Target, protein ApaG from Betaproteobacteria (possibly a single domain of it): MSHLSKKIEISVLTEYMPSHSSDEESKYFFAYSVTIKNESDINVQLVSRHWKIVNSNGNIKTVDGIGVIGEQPIIYPGDNFTYTSATEIDTPIGEMYGSYSMETEFGERFDAEIPKFDLIMPRSLH

Starting minibinder, 88 residues: MKFKKYSQHFYLPLPQDKEISQEEVEKYMEIVREFLKKKGVEAEVEQRIDPETGRPIIRVFAKKGEDPKKNLRVMSEIIEMLNLGAIV

Co-folded model of the target and the binder:
């Protein structure tokens, strides 16, 4: 079970959206792209997503949902699944982390860890 | 051509502060299609329903193995251009 978790490679790219964000309204928007690669020898299905979004004040928002916006892709050995979405935090710096609940073709459930990544508004310098 | 095929999905929430008519959804989808065409991105644009809220969202499905970083930037531009929200 834990060995399967090590065979799911998850990587995330982020991008700050300056025109969509507002310091005056304390709104900081980030796009993020997740790539999930199945490096195991068996099919795995993404069942549910589980996110923690943490701002600089230590406030945590939790998101749990069916698949990725309802989609539960089967990821074949050696293949990947990539999706892009967005998040909003109310401080210029924060972080996200979480997991995907996965199911093997044999019905075994396990979690694939999403490694923590930062959400950082780029600063202007003088 | 030798790069692995990417399955590229983008989820664009429509404005959440009001009810959105089907006609408005179609207008957003048309704008997204035209922008993608201008950027040379081959994609399908479809309406989906967010199962958590029951509200319409736009899904963009890129058919070519585009680099995820390029697609991230294109989708960020769409979100900013249309002043869309966020969905996690």
């Amino acid at each position: 079970m834990s060995h399967l978790s090590k065979k799911i490679e998850i990587s995330v790219l982020t991008e700050y959206m300056p025109s969509h964000s507002s310091d005056e309204e304390s709104k900081y928007f980030f796009a993020y792209s997740v790539t999930i690669k199945n490096e195991s020898d068996i099919n795995v299905q993404l069942v549910s997503r589980h996110w923690k979004i943490v701002n600089s004040n230590g406030n945590i928002k939790t998101v749990d949902g069916i698949g990725v916006i309802g989609e539960q892709p089967i990821i074949y050995p050696g293949d990947n699944f990539t999706y892009t979405s967005a998040t909003e935090i109310d401080t210029p710096i924060g972080e996200m982390y979480g997991s995907y609940s996965m199911e093997t073709e044999f019905g075994e459930r396990f979690d694939a860890e999403i490694p923590k990544f930062d959400l950082i508004m780029p600063r202007s310098l003088h | 051509m030798k790069f692995k095929k990417y399955s590229q999905h983008f989820y664009l929430p429509l404005p959440q502060d009001k009810e959105i008519s089907q006609e408005e959804v179609e207008k957003y989808m048309e704008i997204v299609r035209e922008f993608l065409k201008k950027k040379g991105v081959e994609a399908e644009v479809e309406q989906r329903i967010d199962p958590e809220t029951g509200r319409p969202i736009i899904r963009v499905f890129a058919k070519k193995g585009e680099d995820p970083k390029k697609n991230l930037r294109v989708m960020s531009e769409i979100i900013e251009m249309l002043n869309l929200g966020a969905i996690v």

The site comprised part of the target's β-sheet structure and the adjoining loops. Binder strand 1 paired with the target strand at T82 and T84, placing binder Y11 against target V68, I69, E71 and Y83. Binder helix 2 lay across the sheet and reached the target loop holding M17, S19 and H20, while the binder's C-terminal tail ran along target S85 to T87.

All structures and binding effects reported here were computed, and none was measured. Each design was made from the best one so far, termed the reference, and compared with it. Residues belong to the binder unless identified as the target's.

## Design 1: V88Y

Following V88Y, the binder was predicted to bind more weakly. The terminal valine had rested among target W51, I53, V63 and T87. Tyrosine added a hydrogen bond to target K61 but lost target W51, suggesting that a compact side chain fitted this hydrophobic patch better.

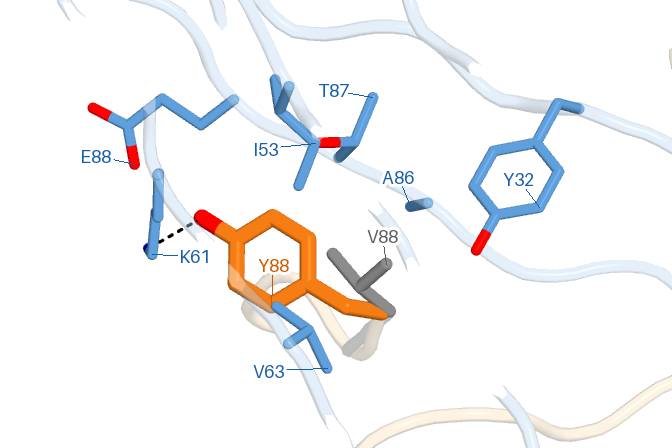
V88Y, with the old side chain in gray, the new in orange, and target residues including I53, K61, V63 and T87 in blue. Each close-up shows one of several predicted models, with close polar atoms joined by dashes; the description keeps to bonds found in a majority of the models.

## Design 2: E52D and R73K

In comparison to the reference, the binder carrying E52D and R73K showed essentially no change in predicted affinity. Loop residue D52 kept the hydrogen bond to the target I66 backbone and gained a salt bridge with target R49. In helix 2, K73 lost the salt bridge with target E15. The effects may have cancelled, or both may have been small. Neither mutation was retained.

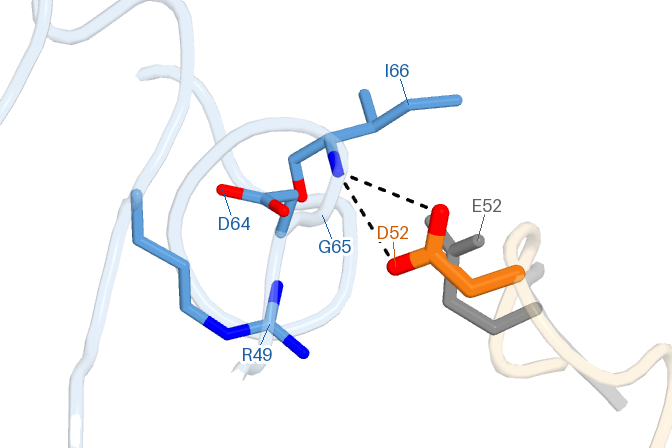
E52D beside target R49, G65 and I66.

## Design 3: S76D

By the model's reckoning, the S76D variant was a far weaker binder than the reference. S76, in helix 2, had touched target M17. The variant could not be placed reliably on the target, so its contacts were unknown. Repulsion between the new carboxylate and nearby target E15 was one possible cause.

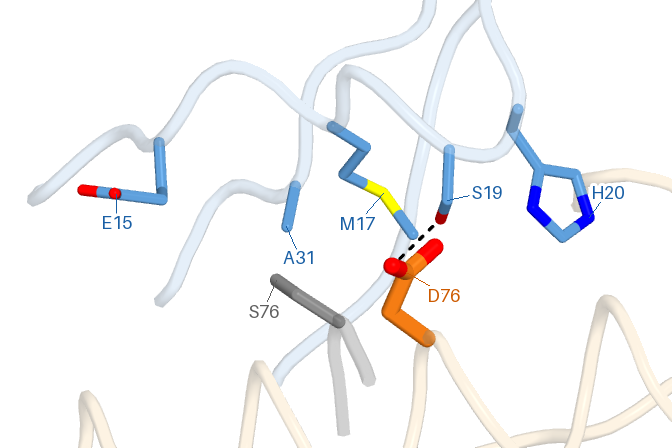
S76D with target E15, M17 and H20.

## Design 4: E80L

For E80L, predicted binding was greatly weakened relative to the reference. E80, in helix 2, had lain against target S19 and H20. Leucine may have suited these polar neighbours poorly, but no dependable bound structure emerged to support that reading.

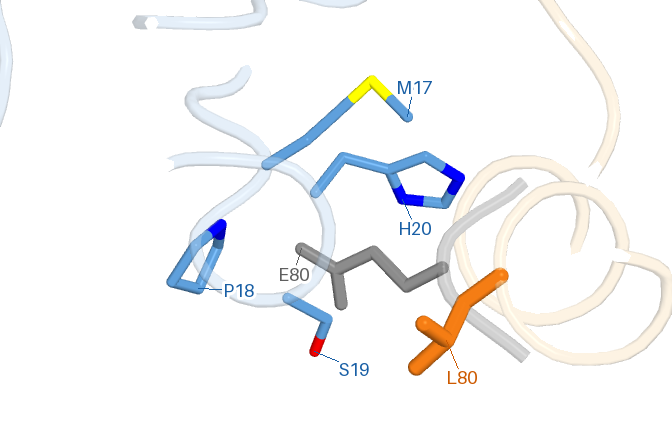
E80L with target M17, P18, S19 and H20.

## Design 5: E80F

The computed effect of E80F was to reduce binding. Phenylalanine still met target S19 and H20, but the binder shifted, and Y11 lost its backbone pairing with target T84 and its contact with target V68. Since both hydrophobic replacements fared badly, position 80 appeared to prefer a polar side chain.

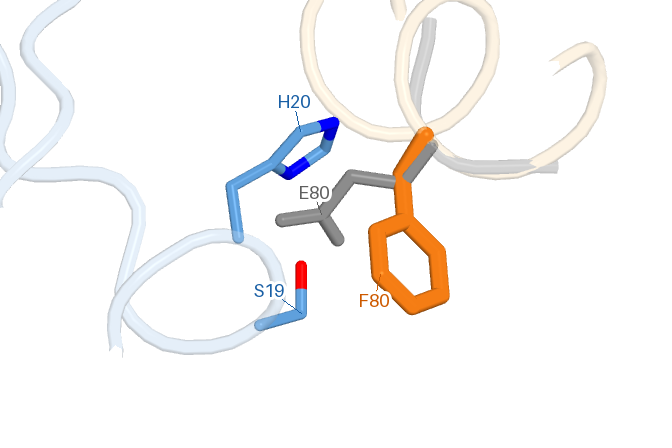
E80F near target S19 and H20, with the old binder superimposed on the new pose.

## Design 6: K4R and E52I

The binder with K4R and E52I underperformed the reference in predicted binding. Loop position 4, previously without a stable contact, only grazed target D79. I52 touched target I66 but could not hydrogen-bond to its backbone as glutamate had, and Y11 lost its pairing with target T84. Loss of the polar group at 52 was a plausible cause, although the mutations were not separated.

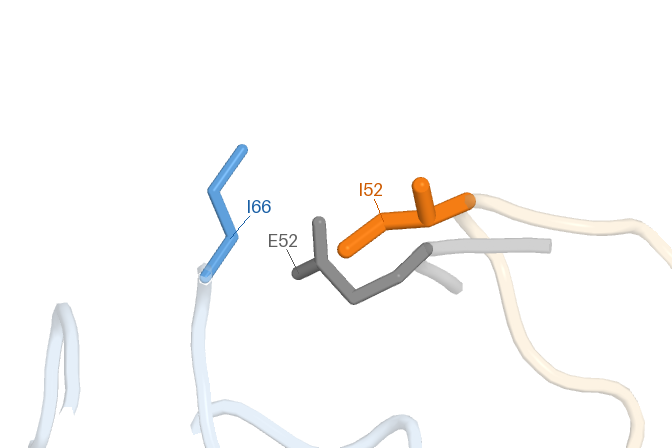
E52I near target I66, with the old binder superimposed on the new pose.

## Design 7: L72N

Following L72N, modelled binding was weaker. This helix 2 leucine had covered target L13 to E15 and A31 to S33, on adjacent strands. Asparagine instead formed hydrogen bonds with target S33 and T84, and the salt bridge from R73 to target E15 disappeared. The new polar bonds apparently did not repay the lost nonpolar packing.

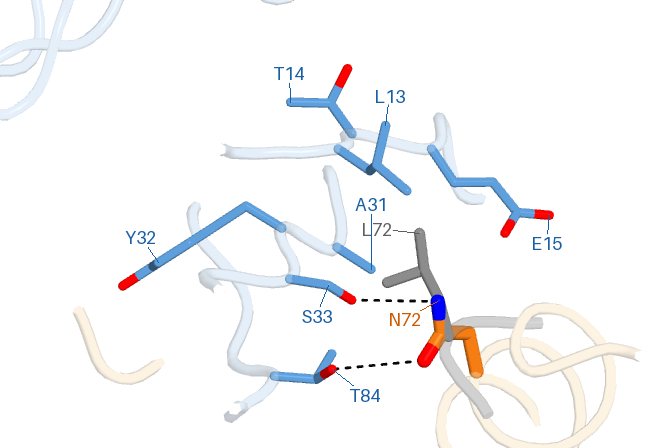
L72N against target L13 to E15, A31 to S33 and T84.

## Design 8: M75Y

Compared with the reference, the binder carrying M75Y showed a large gain in predicted affinity. Methionine, in helix 2, had contacted only target T84, whereas tyrosine spread over target A31, T84, S85 and A86. Along the same helix, S76 gained a hydrogen bond to target E15, and E80 to target S19. The broad, rigid ring probably filled space above these small target residues and seated the helix better. This design became the reference.

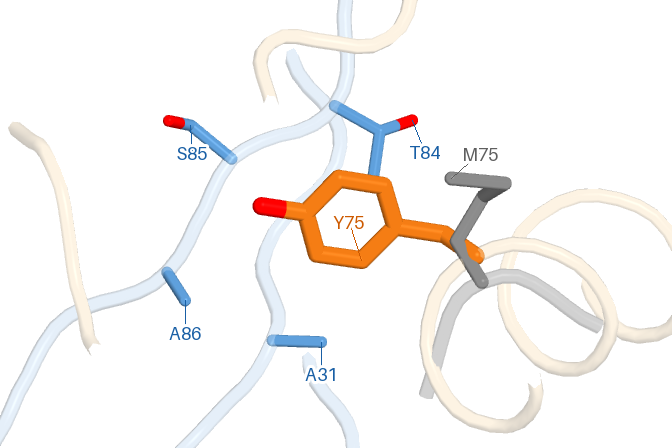
M75Y with target A31, T84, S85 and A86.

## Design 9: R73G

The model rated the R73G variant about as good a binder as the new reference. Glycine gave up the salt bridge with target E15, while hydrogen bonds appeared from H9 to the target T82 backbone and from N83 to target H20. The bridge was thus either of little value or compensated. R73G was not carried forward.

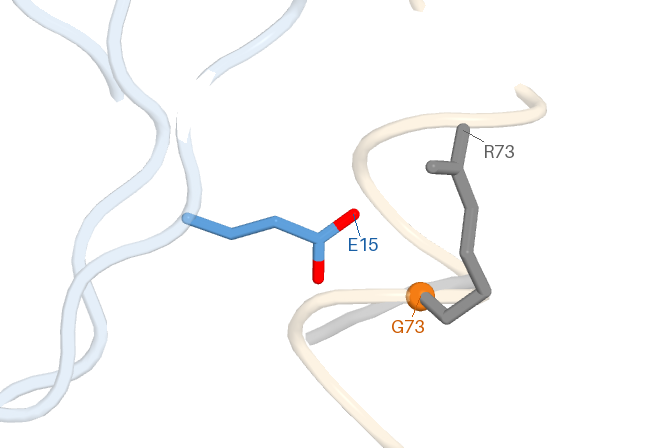
R73G opposite target E15.

## Design 10: S7T and N83Q

For S7T with N83Q, predicted binding was essentially unchanged. Position 7 bonded to target T82 through its backbone, which threonine did equally well, and position 83 only brushed target H20 with either amide. These conservative loop mutations were not kept.

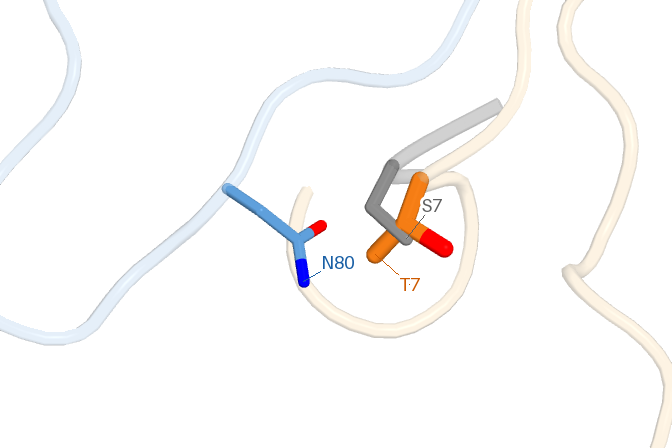
S7T near target N80.

## Design 11: G85F

The modelled effect of G85F was to reduce binding sharply. This tail glycine had lightly touched target F29 and A86, and phenylalanine found no lasting contact. Helix 2 also lost its polar bonds to target E15 and S19. The tail may have needed glycine's small size or backbone freedom to settle without disturbing the helix.

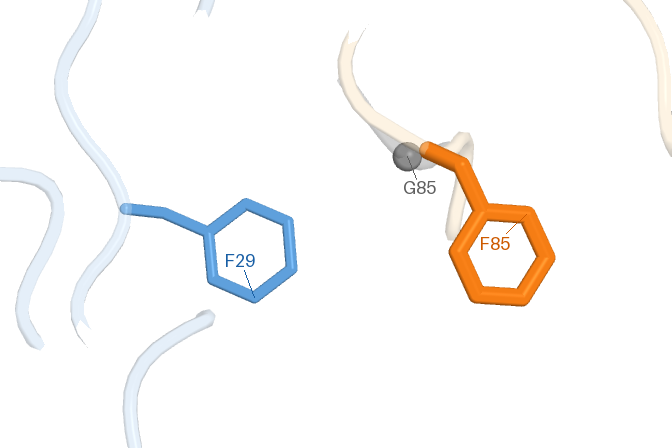
G85F near target F29.

## Design 12: A86I

The binder with A86I was predicted to underperform the reference. Isoleucine met the same target residues as alanine (F29, A86 and T87), while Y11 lost its hydrogen bond to target E71 and D50 its contact with target I69. The extra bulk in the tail reached no new partner and may have strained the fit elsewhere.

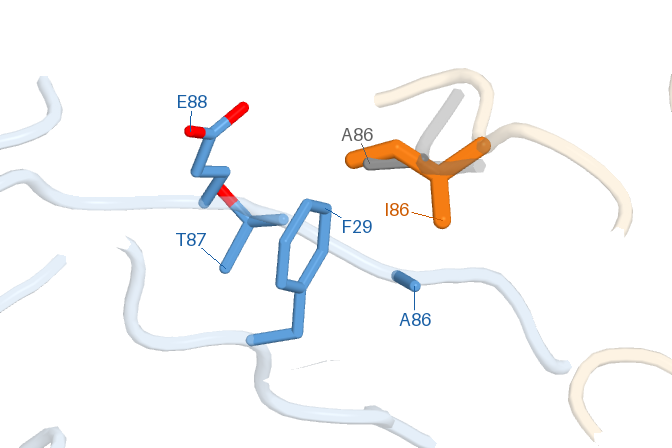
Binder A86I with target F29, A86 and T87.

## Design 13: D50H and I87F

Following D50H and I87F, the binder was expected to bind more weakly. Both positions, in strand 2 and the tail respectively, still touched target I69, and F87 preserved the backbone bonds to target S85 and A86. Only the contact of E52 with target G65 was lost, which did little to explain the result or single out either mutation.

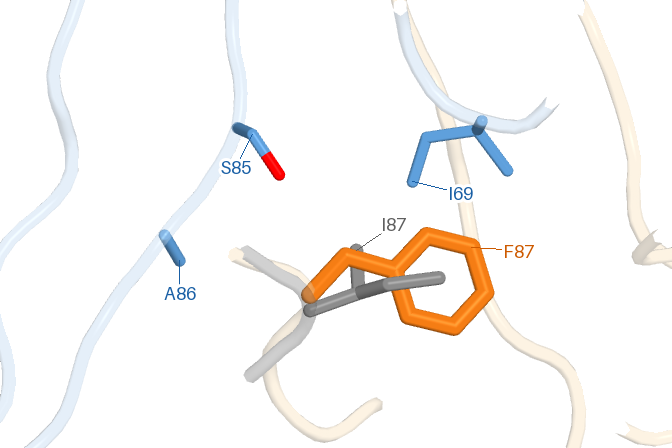
I87F with target I69, S85 and A86.

## Design 14: I87P

Relative to the reference, the binder carrying I87P showed a large loss of predicted affinity. Proline stayed against target I69 but lost the backbone hydrogen bonds to target S85 and A86. V88 took over the bond to target A86 and left target W51. Proline lacks an amide hydrogen and restricts the backbone, which probably disrupted the tail's strand-like pairing.

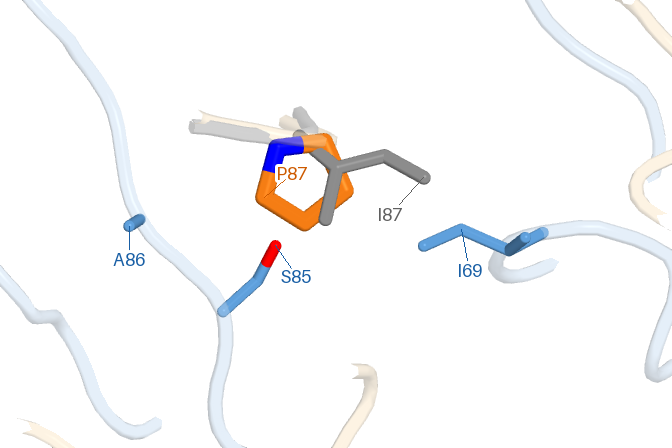
I87P with target I69, S85 and A86.

## Design 15: Y11A

By the model's estimate, the Y11A variant was a much weaker binder. This strand 1 tyrosine had nestled against target V68, I69 and Y83, hydrogen-bonded to target E71 and paired its backbone with target T84. Alanine kept only the contact with target I69, from which D50, P51 and I57 all withdrew. The ring therefore seemed to organize the surrounding interface as well as contribute to it.

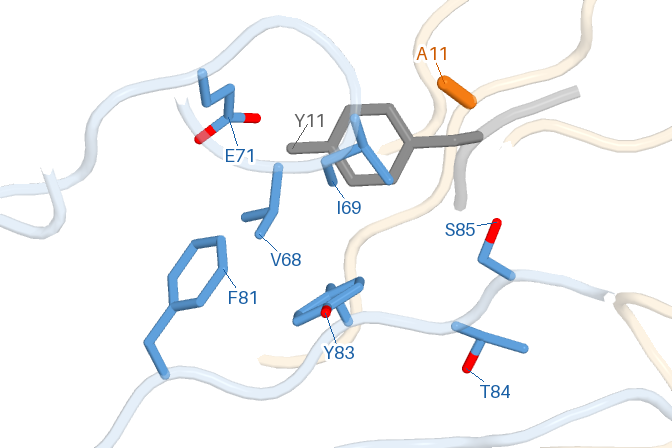
Y11A among target V68, I69, E71, Y83 and T84.

## Design 16: I79M and I87M

For I79M with I87M, computed binding was greatly weakened. In helix 2, M79 kept target M17 but lost target H20. M87 retained isoleucine's contacts, although its neighbour, binder A86, parted from target A86. Exchanging branched side chains for flexible ones may have loosened the packing, but the share of each mutation was unresolved.

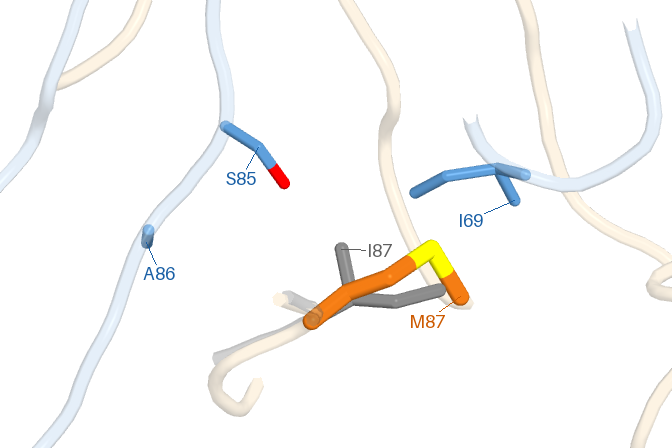
I87M with target I69, S85 and A86.

## Design 17: K64T and I87W

The predicted effect of K64T with I87W was to reduce binding. Loop position 64 had no persistent target contact before or after. W87 kept its backbone bonds and additionally reached target R49 and V68, but D50 lost target I69, Y75 lost target A86, and S76 lost its bond to target E15. The indole may have gained contacts at the expense of others, though a role for K64T was not excluded.

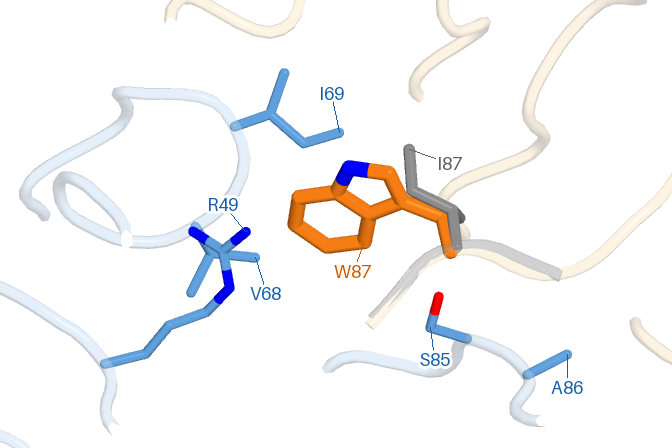
I87W with target R49, V68, I69, S85 and A86.

## Design 18: Y11R and A86L

The binder with Y11R and A86L fell far short of the reference in predicted affinity. Like alanine at this position, R11 kept only target I69, and it formed no salt bridge with target E71 despite its charge. L86 lost target T87. Given the earlier single mutations at both positions, either change could have contributed.

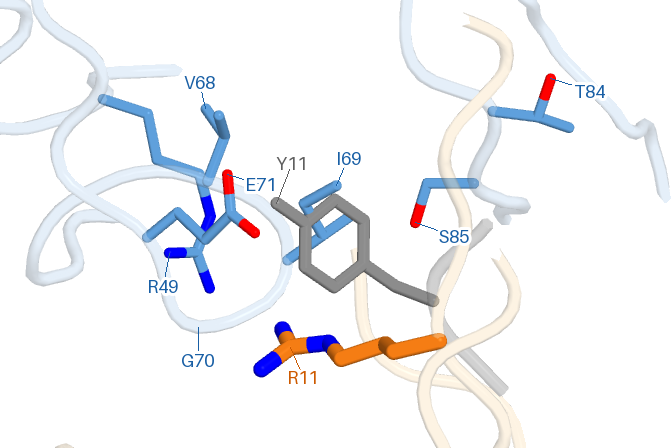
Y11R among target V68, I69, E71 and T84.

## Design 19: E52D and R59Y

Following E52D and R59Y, the binder was predicted to bind more strongly. D52 again formed a salt bridge with target R49 while holding the target I66 backbone. In strand 3, Y59 gave up arginine's salt bridge with target E71 but lay against target I69 and E71 and hydrogen-bonded to the target I69 backbone. F3 also gained contacts with target E71, Q72 and P73. E52D had been neutral alongside R73K, but neither E52D nor R59Y was tested alone, so the gain belonged to the pair. Both were retained.

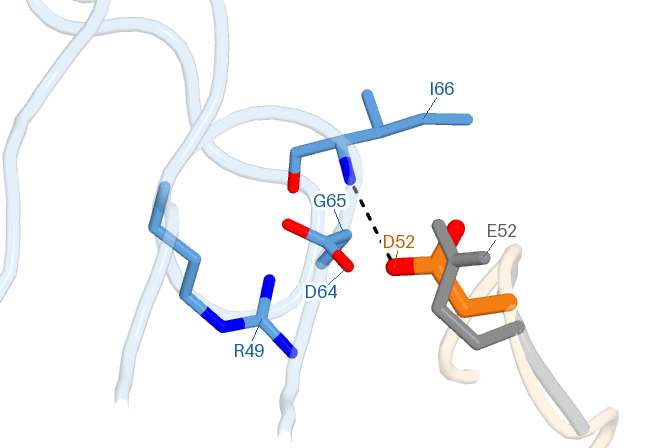
E52D beside target R49, D64, G65 and I66.

## Final design

The best design carried E52D, R59Y and M75Y. It was predicted to bind far better than the starting binder, and its interface was modelled with confidence.

Final sequence: MKFKKYSQHFYLPLPQDKEISQEEVEKYMEIVREFLKKKGVEAEVEQRIDPDTGRPIIYVFAKKGEDPKKNLRVYSEIIEMLNLGAIV

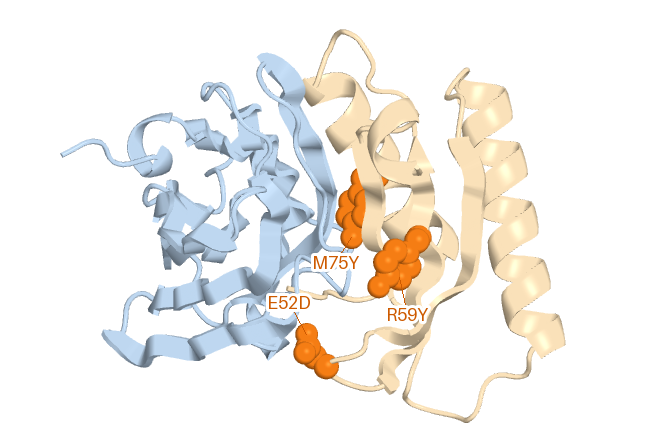
The final complex, with the target in pale blue, the binder in pale orange, and side chains that differ from the start as orange spheres.

## What the predictions favored

The predictions favored a binder held by backbone pairing, through strand 1 to target T82 and T84 and through position 87 to target S85 and A86, with aromatic and aliphatic side chains packed alongside. Tyrosine suited position 11, against the target loop from V68 to E71, and position 75, over the small residues around target A31 and T84. Leucine suited position 72. Tyrosine at 59 and aspartate at 52 were favored together, engaging the same target loop and target R49. Near the target loop from M17 to H20, serine was preferred at 76 and glutamate at 80, whereas the charge at 73 was dispensable and positions 7 and 83 tolerated conservative changes.

The tail did best with glycine at 85, alanine at 86 and branched aliphatic residues at 87 and 88, although larger residues at 87 were tried only alongside other mutations. The predictions argued against added bulk in the tail, proline at 87, methionine at both 79 and 87, aspartate at 76, hydrophobic residues at 80, asparagine at 72 and removal of the ring at 11. A new hydrogen bond or wider contact tended not to help when it cost packing that was already in place.